Target, a DNA repair protein from Pseudomonadota (possibly one domain of it): MNTMTVDDFHATIEFDPELDMFRGEILGLNGGADFYGKNPKELRTELKRSLQTFLDVCKEKGIEPRRHIA

Starting nanobody: QVQLQESGGGLVQAGGSLRLSCAASGQTFGIILMGWFRQAPGKEREFVALILWSSGITYYADSVQGRFTISRDNAETTVYLQMNSLKPEDTAVYYCAAIQGGYFGIRGPSRYWGQGTQVTVSS

Backbone model:
Amino acid sequence: MNTMTVDDFHATIEFDPELDMFRGEILGLNGGADFYGKNPKELRTELKRSLQTFLDVCKEKGIEPRRHIA
Amino acid sequence: QVQLQESGGGLVQAGGSLRLSCAASGQTFGIILMGWFRQAPGKEREFVALILWSSGITYYADSVQGRFTISRDNAETTVYLQMNSLKPEDTAVYYCAAIQGGYFGIRGPSRYWGQGTQVTVSS
């Protein structure tokens, strides 16, 4: 399993053959934050953008960003 | 559900230009990219161009690099393809595509396709 980590958030990385791009999915969120890129540099940039957007929405709405499974 | 509607196709002479539009409607929250594919008769569908919705980063197939430009209108959730220096080999049905990622209450990704718009380039 290919993974990437930014600011203690982990994402899985999988190749998307229809788009000839890599798809990322940030794990452990109380929601979803997907991103795409062609190479590791773009993937890290897009991960940060997607994560920041998700965290901003969580802050605005008073939602805990990390999912906790009892 | 997301609906995609293409427009702007037609007949043009080689060396000419066309501008395609694709408007997304319905539940458009969470779109993470939009793009264009094309399919000529008897050939497989091929990638043309796409744009990442948040960052605006664009990607092009080698065959169109420098001749086609993809752009977007965030307010209308619309993507455009400006096609310049058109060649007979650009003749195809052009399809708009969108990928919608996950967000609160909705798991992704979902893929959507338009119905296509015909582009014919005469020599």

The site spanned target strands carrying Asp16, Met21, Arg23, Asp34 and Tyr36, a loop with Glu18 and Leu19, and a helical stretch from Glu42 to Cys58. The nanobody's CDR1 lay against Leu19, Asp34 and Tyr36, its CDR2 reached Met21, Glu42, Glu46 and Arg49, and its CDR3 extended from Asp16 across to Ile63. Numbering is sequential along each chain, with no antibody scheme applied. All structures and effects on binding were computed, and none was measured.

## Trial 1: Pro109→Asn

The predicted binding outlook for Pro109→Asn was neutral. In CDR3, the proline had rested against the target's Arg23, whereas the asparagine hydrogen-bonded to the target's Tyr36. The binder's Leu52 also lost touch with Tyr36. The new polar contact may simply have offset the lost packing, and the starting design stayed in place.

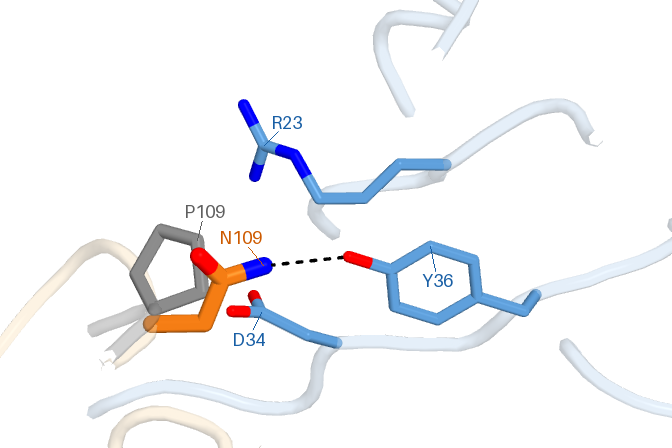
Pro109→Asn near the target's Arg23, Asp34 and Tyr36, with the old side chain in gray, the new one in orange and target residues in blue. Dashes in these pictures mark polar contacts in a single prediction; the text goes by what most predictions agree on, which may be fewer bonds.

## Trial 2: Ile106→Arg

Against the target, the Ile106→Arg variant was predicted to perform better than the starting design. The CDR3 isoleucine had no steady partner, but the arginine formed a backbone-to-backbone hydrogen bond with the target's Gly32. Its neighbours joined in: Tyr103 and Gly105 made backbone bonds to the target's Gly32 and Asn30 respectively, and Arg107 formed a salt bridge with the target's Glu25. Some binder packing on Leu19 and Tyr36 was lost.

Since the arginine bonded through its backbone, the benefit was probably indirect. Replacing a β-branched hydrophobic residue with a flexible, water-friendly one may have let CDR3 settle along the target loop. Arg106 was carried forward.

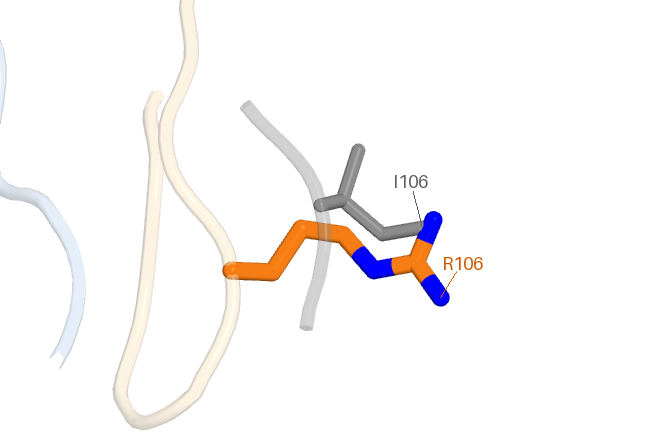
Ile106→Arg, with no target residue close enough to be drawn.

## Trial 3: Ser55→Asp

The Ser55→Asp variant fared worse in the prediction than the best design so far. The CDR2 serine had hydrogen-bonded to the target's Glu46. Aspartate gained packing and a salt bridge with the target's Arg49, but it also put a negative charge beside Glu46, and the binder's Gly105 lost its backbone bond to Asn30. A hydroxyl can donate a hydrogen bond to glutamate while a carboxylate repels it, and that cost apparently outweighed the salt bridge. Ser55 stayed.

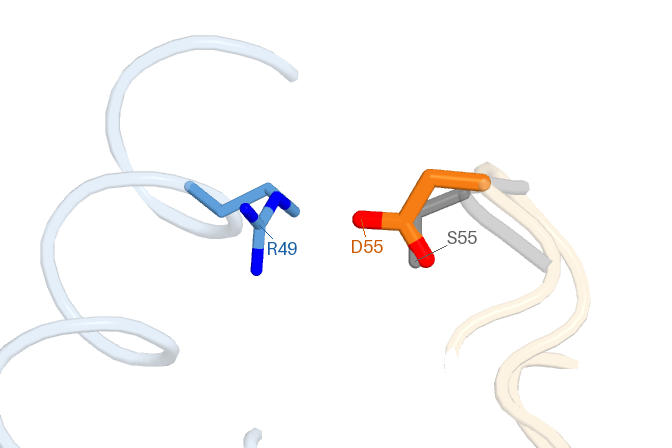
Ser55→Asp beside the target's Arg49, with the old binder laid onto the new pose.

## Trial 4: Leu33→Tyr

With Leu33→Tyr, predicted binding dropped sharply. The CDR1 leucine had packed against the target's Tyr36. The variant could not be placed on the target with any confidence, so there were no reliable new contacts to interpret. A large, rigid ring may not have fitted the space that leucine filled, and the substitution was discarded.

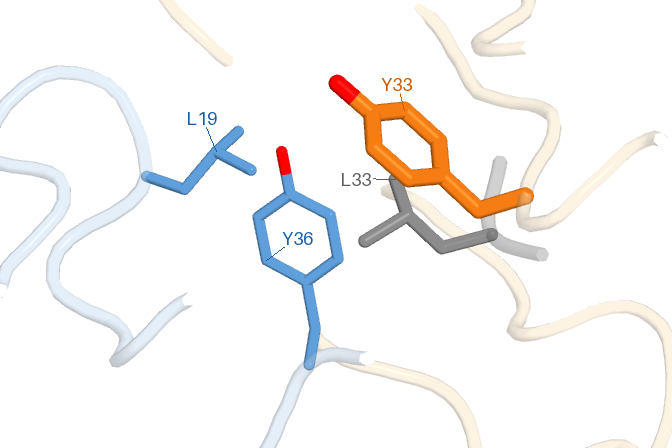
Leu33→Tyr with the target's Leu19 and Tyr36.

## Trial 5: Ile57→Ser

For the Ile57→Ser variant, the modelled interface bound about as well as that of the best design so far. This CDR2 isoleucine had made no lasting contact, and serine only grazed the target's Glu42. Nearby, the binder's Leu52 gained packing on Glu42 and its Ser54 hydrogen-bonded to Glu46. These small adjustments brought no clear advantage, so Ile57 remained.

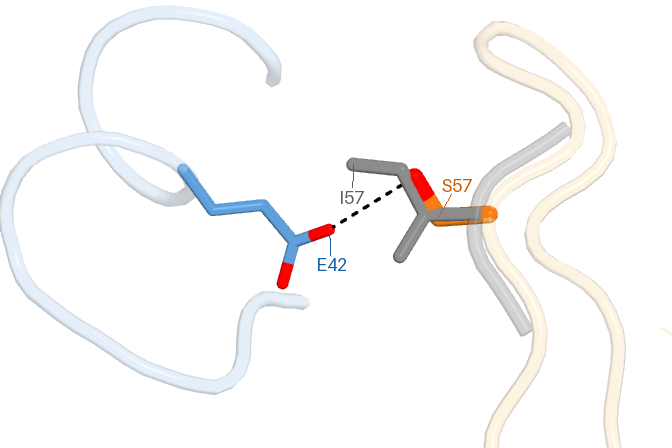
Ile57→Ser near the target's Glu42.

## Trial 6: Ile57→Asn

Ile57→Asn left predicted affinity essentially as it was. Where isoleucine had no partner, the amide made a hydrogen bond to the target's Glu42. The binder's Ser54 again bonded to Glu46, and its Phe29 packed on the target's Val57. With isoleucine, serine and asparagine all comparable, position 57 looked peripheral. An exposed hydrogen bond often earns little because water serves both partners equally well. The substitution was not kept.

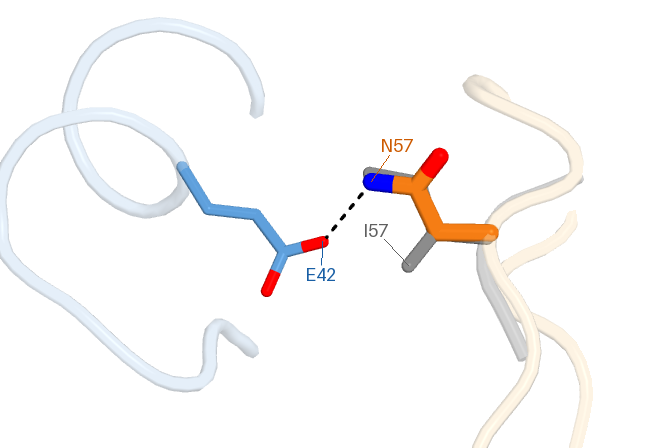
Ile57→Asn near the target's Glu42.

## Trial 7: Arg107→Tyr

The computed outlook for Arg107→Tyr was little change in binding. The CDR3 arginine had mixed surroundings, with a salt bridge to the target's Glu25 but the like-charged Arg67 close by. Tyrosine gave up both, lying against the target's Gly31 and Gly32 and hydrogen-bonding to the backbone of Leu29. The binder's Leu50 also came away from Leu19. The exchange seemed roughly even, and Arg107 was retained.

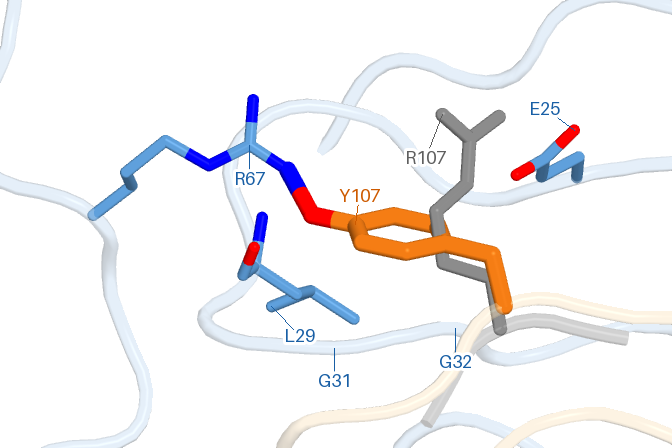
Arg107→Tyr among the target's Glu25, Leu29, Gly31, Gly32 and Arg67.

## Trial 8: Phe104→Ile

Against the target, the Phe104→Ile variant was predicted to outperform the best design so far. In that design, the CDR3 phenylalanine packed only on the target's Ile63, although it had reached further in the starting complex. Isoleucine engaged the wider hydrophobic patch of Phe54, Val57, Cys58 and Ile63. The binder's Arg107 also sat clear of Arg67 in this model.

With CDR3 now bonded along the target loop, a compact branched side chain probably fitted the patch more easily than a flat ring. Ile104 was carried forward alongside Arg106.

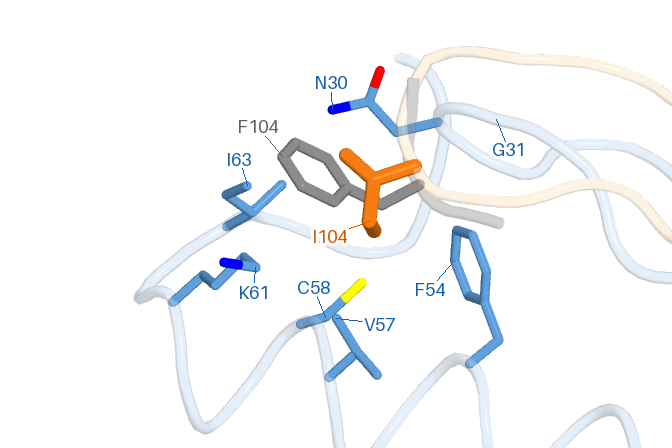
Phe104→Ile with the target's Phe54, Val57, Cys58 and Ile63.

## Trial 9: Ile104→Ser

The Ile104→Ser variant performed far worse in the prediction than the best design so far. All the packing on the target's Phe54, Val57, Cys58 and Ile63 disappeared, and serine merely brushed Gly32. The binder's Gly105 lost its backbone bond to Asn30 as well. Serine is too short and polar to cover such a patch, and the hydrophobic anchor may also have been holding the adjacent backbone in position. Ile104 stayed.

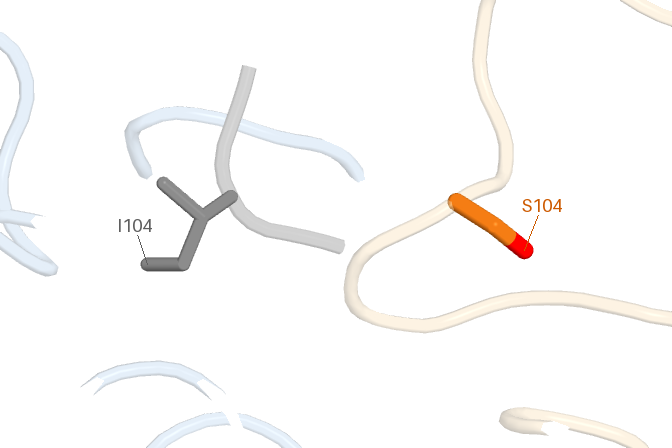
Ile104→Ser, with the old binder laid onto the new pose and no target residue close enough to be drawn.

## Trial 10: Leu33→His

With Leu33→His, predicted binding went down. Histidine still packed on the target's Tyr36, as leucine had, while the binder's framework residue Trp113 lost contact with Glu18. The contacts explained little of the decline. Taken with the tyrosine result, it suggested that this spot suited an aliphatic side chain better than a ring with a polar group, and Leu33 was kept.

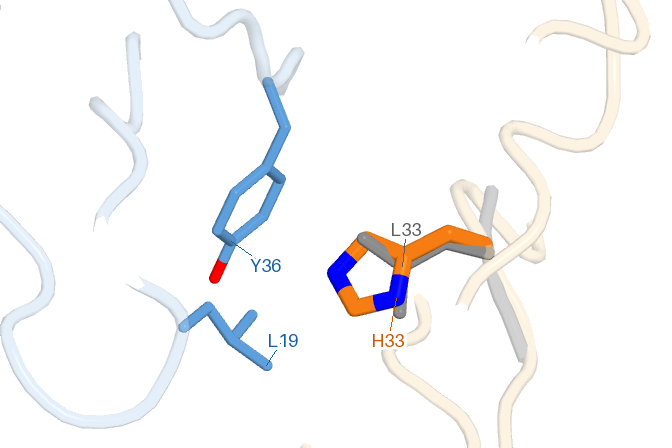
Leu33→His with the target's Leu19 and Tyr36.

## Trial 11: Gly108→Lys

For the Gly108→Lys variant, the modelled interface bound less well than that of the best design so far. The CDR3 glycine had lightly touched the target's Glu25 and Asp34. Those acids might seem good partners for lysine, yet it found no stable contact at all. Glycine may have allowed a close approach or a backbone turn that lysine could not manage, so it remained.

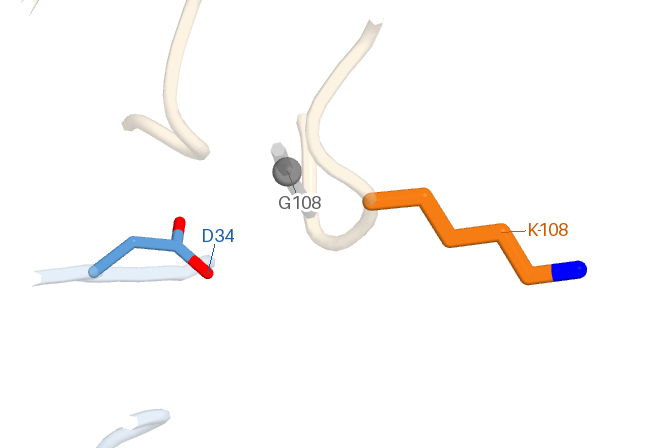
Gly108→Lys near the target's Asp34.

## Trial 12: Pro109→Ala

Pro109→Ala improved predicted affinity. In the best design so far, the proline packed on the target's Asp34, while alanine only skimmed Arg23 and Asp34. The contacts therefore did not account for the gain. A small side chain without proline's ring may have eased the fit of CDR3. The larger asparagine had not helped here, though it was tried on an earlier design. Ala109 joined Ile104 and Arg106.

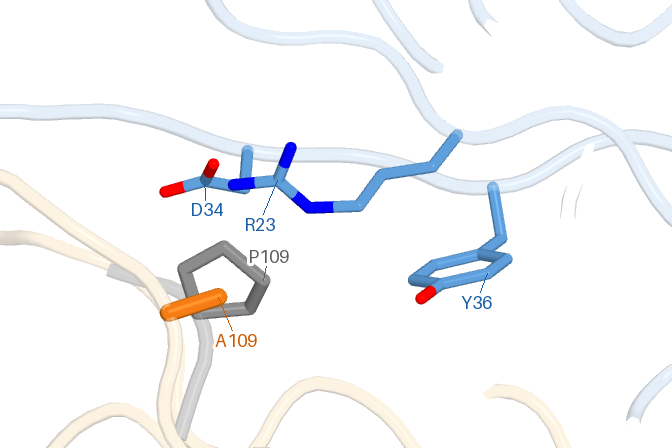
Pro109→Ala near the target's Arg23, Asp34 and Tyr36.

## Trial 13: Gly101→Arg

The predicted binding outlook for Gly101→Arg was strongly negative. The CDR3 glycine had made only slight contact with the target's Asp34. Arginine packed on the target's Ala33 and hydrogen-bonded to Ser50 and the backbone of Gly32, while the binder's Ala109 and Ile57 gained contacts with Asp34 and Glu42 respectively.

These additions did not explain such a large loss. The long side chain may have strained the loop or buried a charge without an acidic partner. Gly101 was retained.

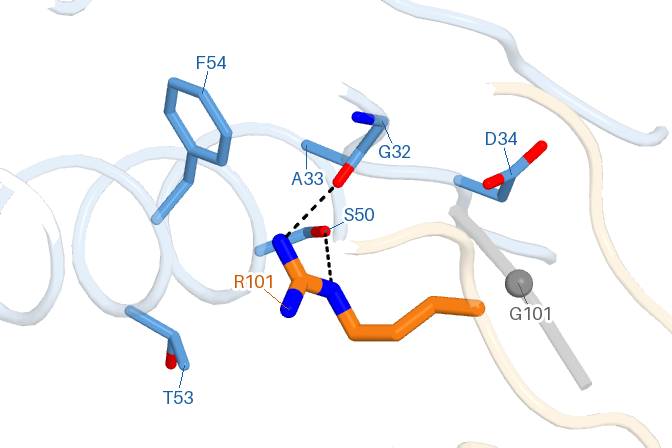
Gly101→Arg among the target's Gly32, Ala33, Asp34 and Ser50.

## Trial 14: Ser54→Thr

Against the target, the Ser54→Thr variant was predicted to perform on par with the best design so far. In CDR2, threonine's extra methyl group turned a glancing contact with the target's Arg49 into proper packing. That probably buried too little surface to matter, and Ser54 stayed.

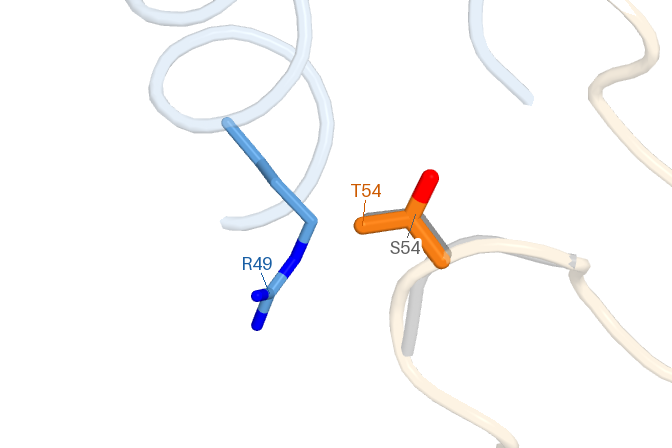
Ser54→Thr beside the target's Arg49.

## Trial 15: Arg107→Lys

The Arg107→Lys variant came out about level with the best design so far in predicted binding. Lysine lost the salt bridge to the target's Glu25 and packed on Gly31, while remaining near Arg67 as arginine had. Since both lysine and tyrosine gave up the bridge without a clear penalty, it seemed to contribute little overall. Arg107 was left in place.

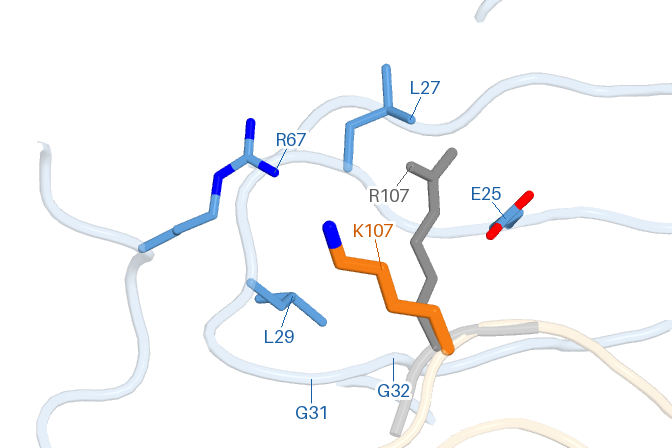
Arg107→Lys near the target's Glu25, Gly31, Gly32 and Arg67.

## Trial 16: Tyr103→Phe

With Tyr103→Phe, predicted binding held steady. Both residues made the same backbone-to-backbone hydrogen bond from CDR3 to the target's Gly32. That bond did not involve the tyrosine hydroxyl, which probably explained why removing it mattered so little. Tyr103 remained.

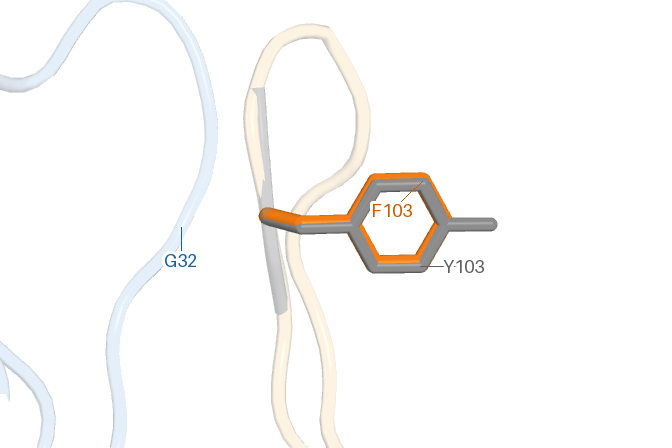
Tyr103→Phe beside the target's Gly32.

## The resulting design

The best design overall carried Phe104→Ile + Ile106→Arg + Pro109→Ala, all in CDR3. It was predicted to bind far better than the start, although its modelled interface was only moderately confident.

Final nanobody: QVQLQESGGGLVQAGGSLRLSCAASGQTFGIILMGWFRQAPGKEREFVALILWSSGITYYADSVQGRFTISRDNAETTVYLQMNSLKPEDTAVYYCAAIQGGYIGRRGASRYWGQGTQVTVSS

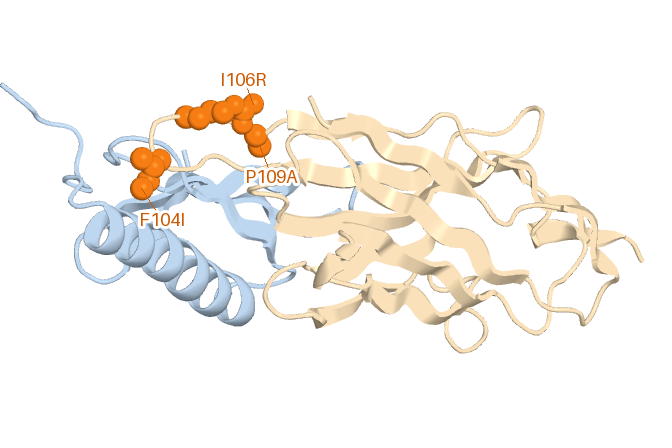
The whole final complex, with the target in pale blue, the binder in pale orange and the side chains that differ from the start as orange spheres.

## What the predictions favored

The predictions favored a compact hydrophobic side chain at binder position 104, covering the target's Phe54, Val57, Cys58 and Ile63. Around that anchor, the backbones of Tyr103, Gly105 and Arg106 paired with the target's Asn30 and Gly32. This stretch of CDR3 did best with glycine at 101 and 108, arginine at 106 and alanine at 109.

Elsewhere, the models preferred leucine at binder position 33 against the target's Leu19 and Tyr36, and a neutral hydrogen-bond donor at 55 facing Glu46. The binder's Ile32, Phe37, Leu50, Ile99 and Tyr59 supplied further packing, and Arg111 formed salt bridges with the target's Asp16 and Glu18, though none of these was varied. Positions 54, 57, 103 and 107 tolerated the substitutions tried.

The changes to avoid, on these predictions, were a small polar residue at 104, tyrosine or histidine at 33, an acid at 55, and long basic side chains in place of Gly101 or Gly108.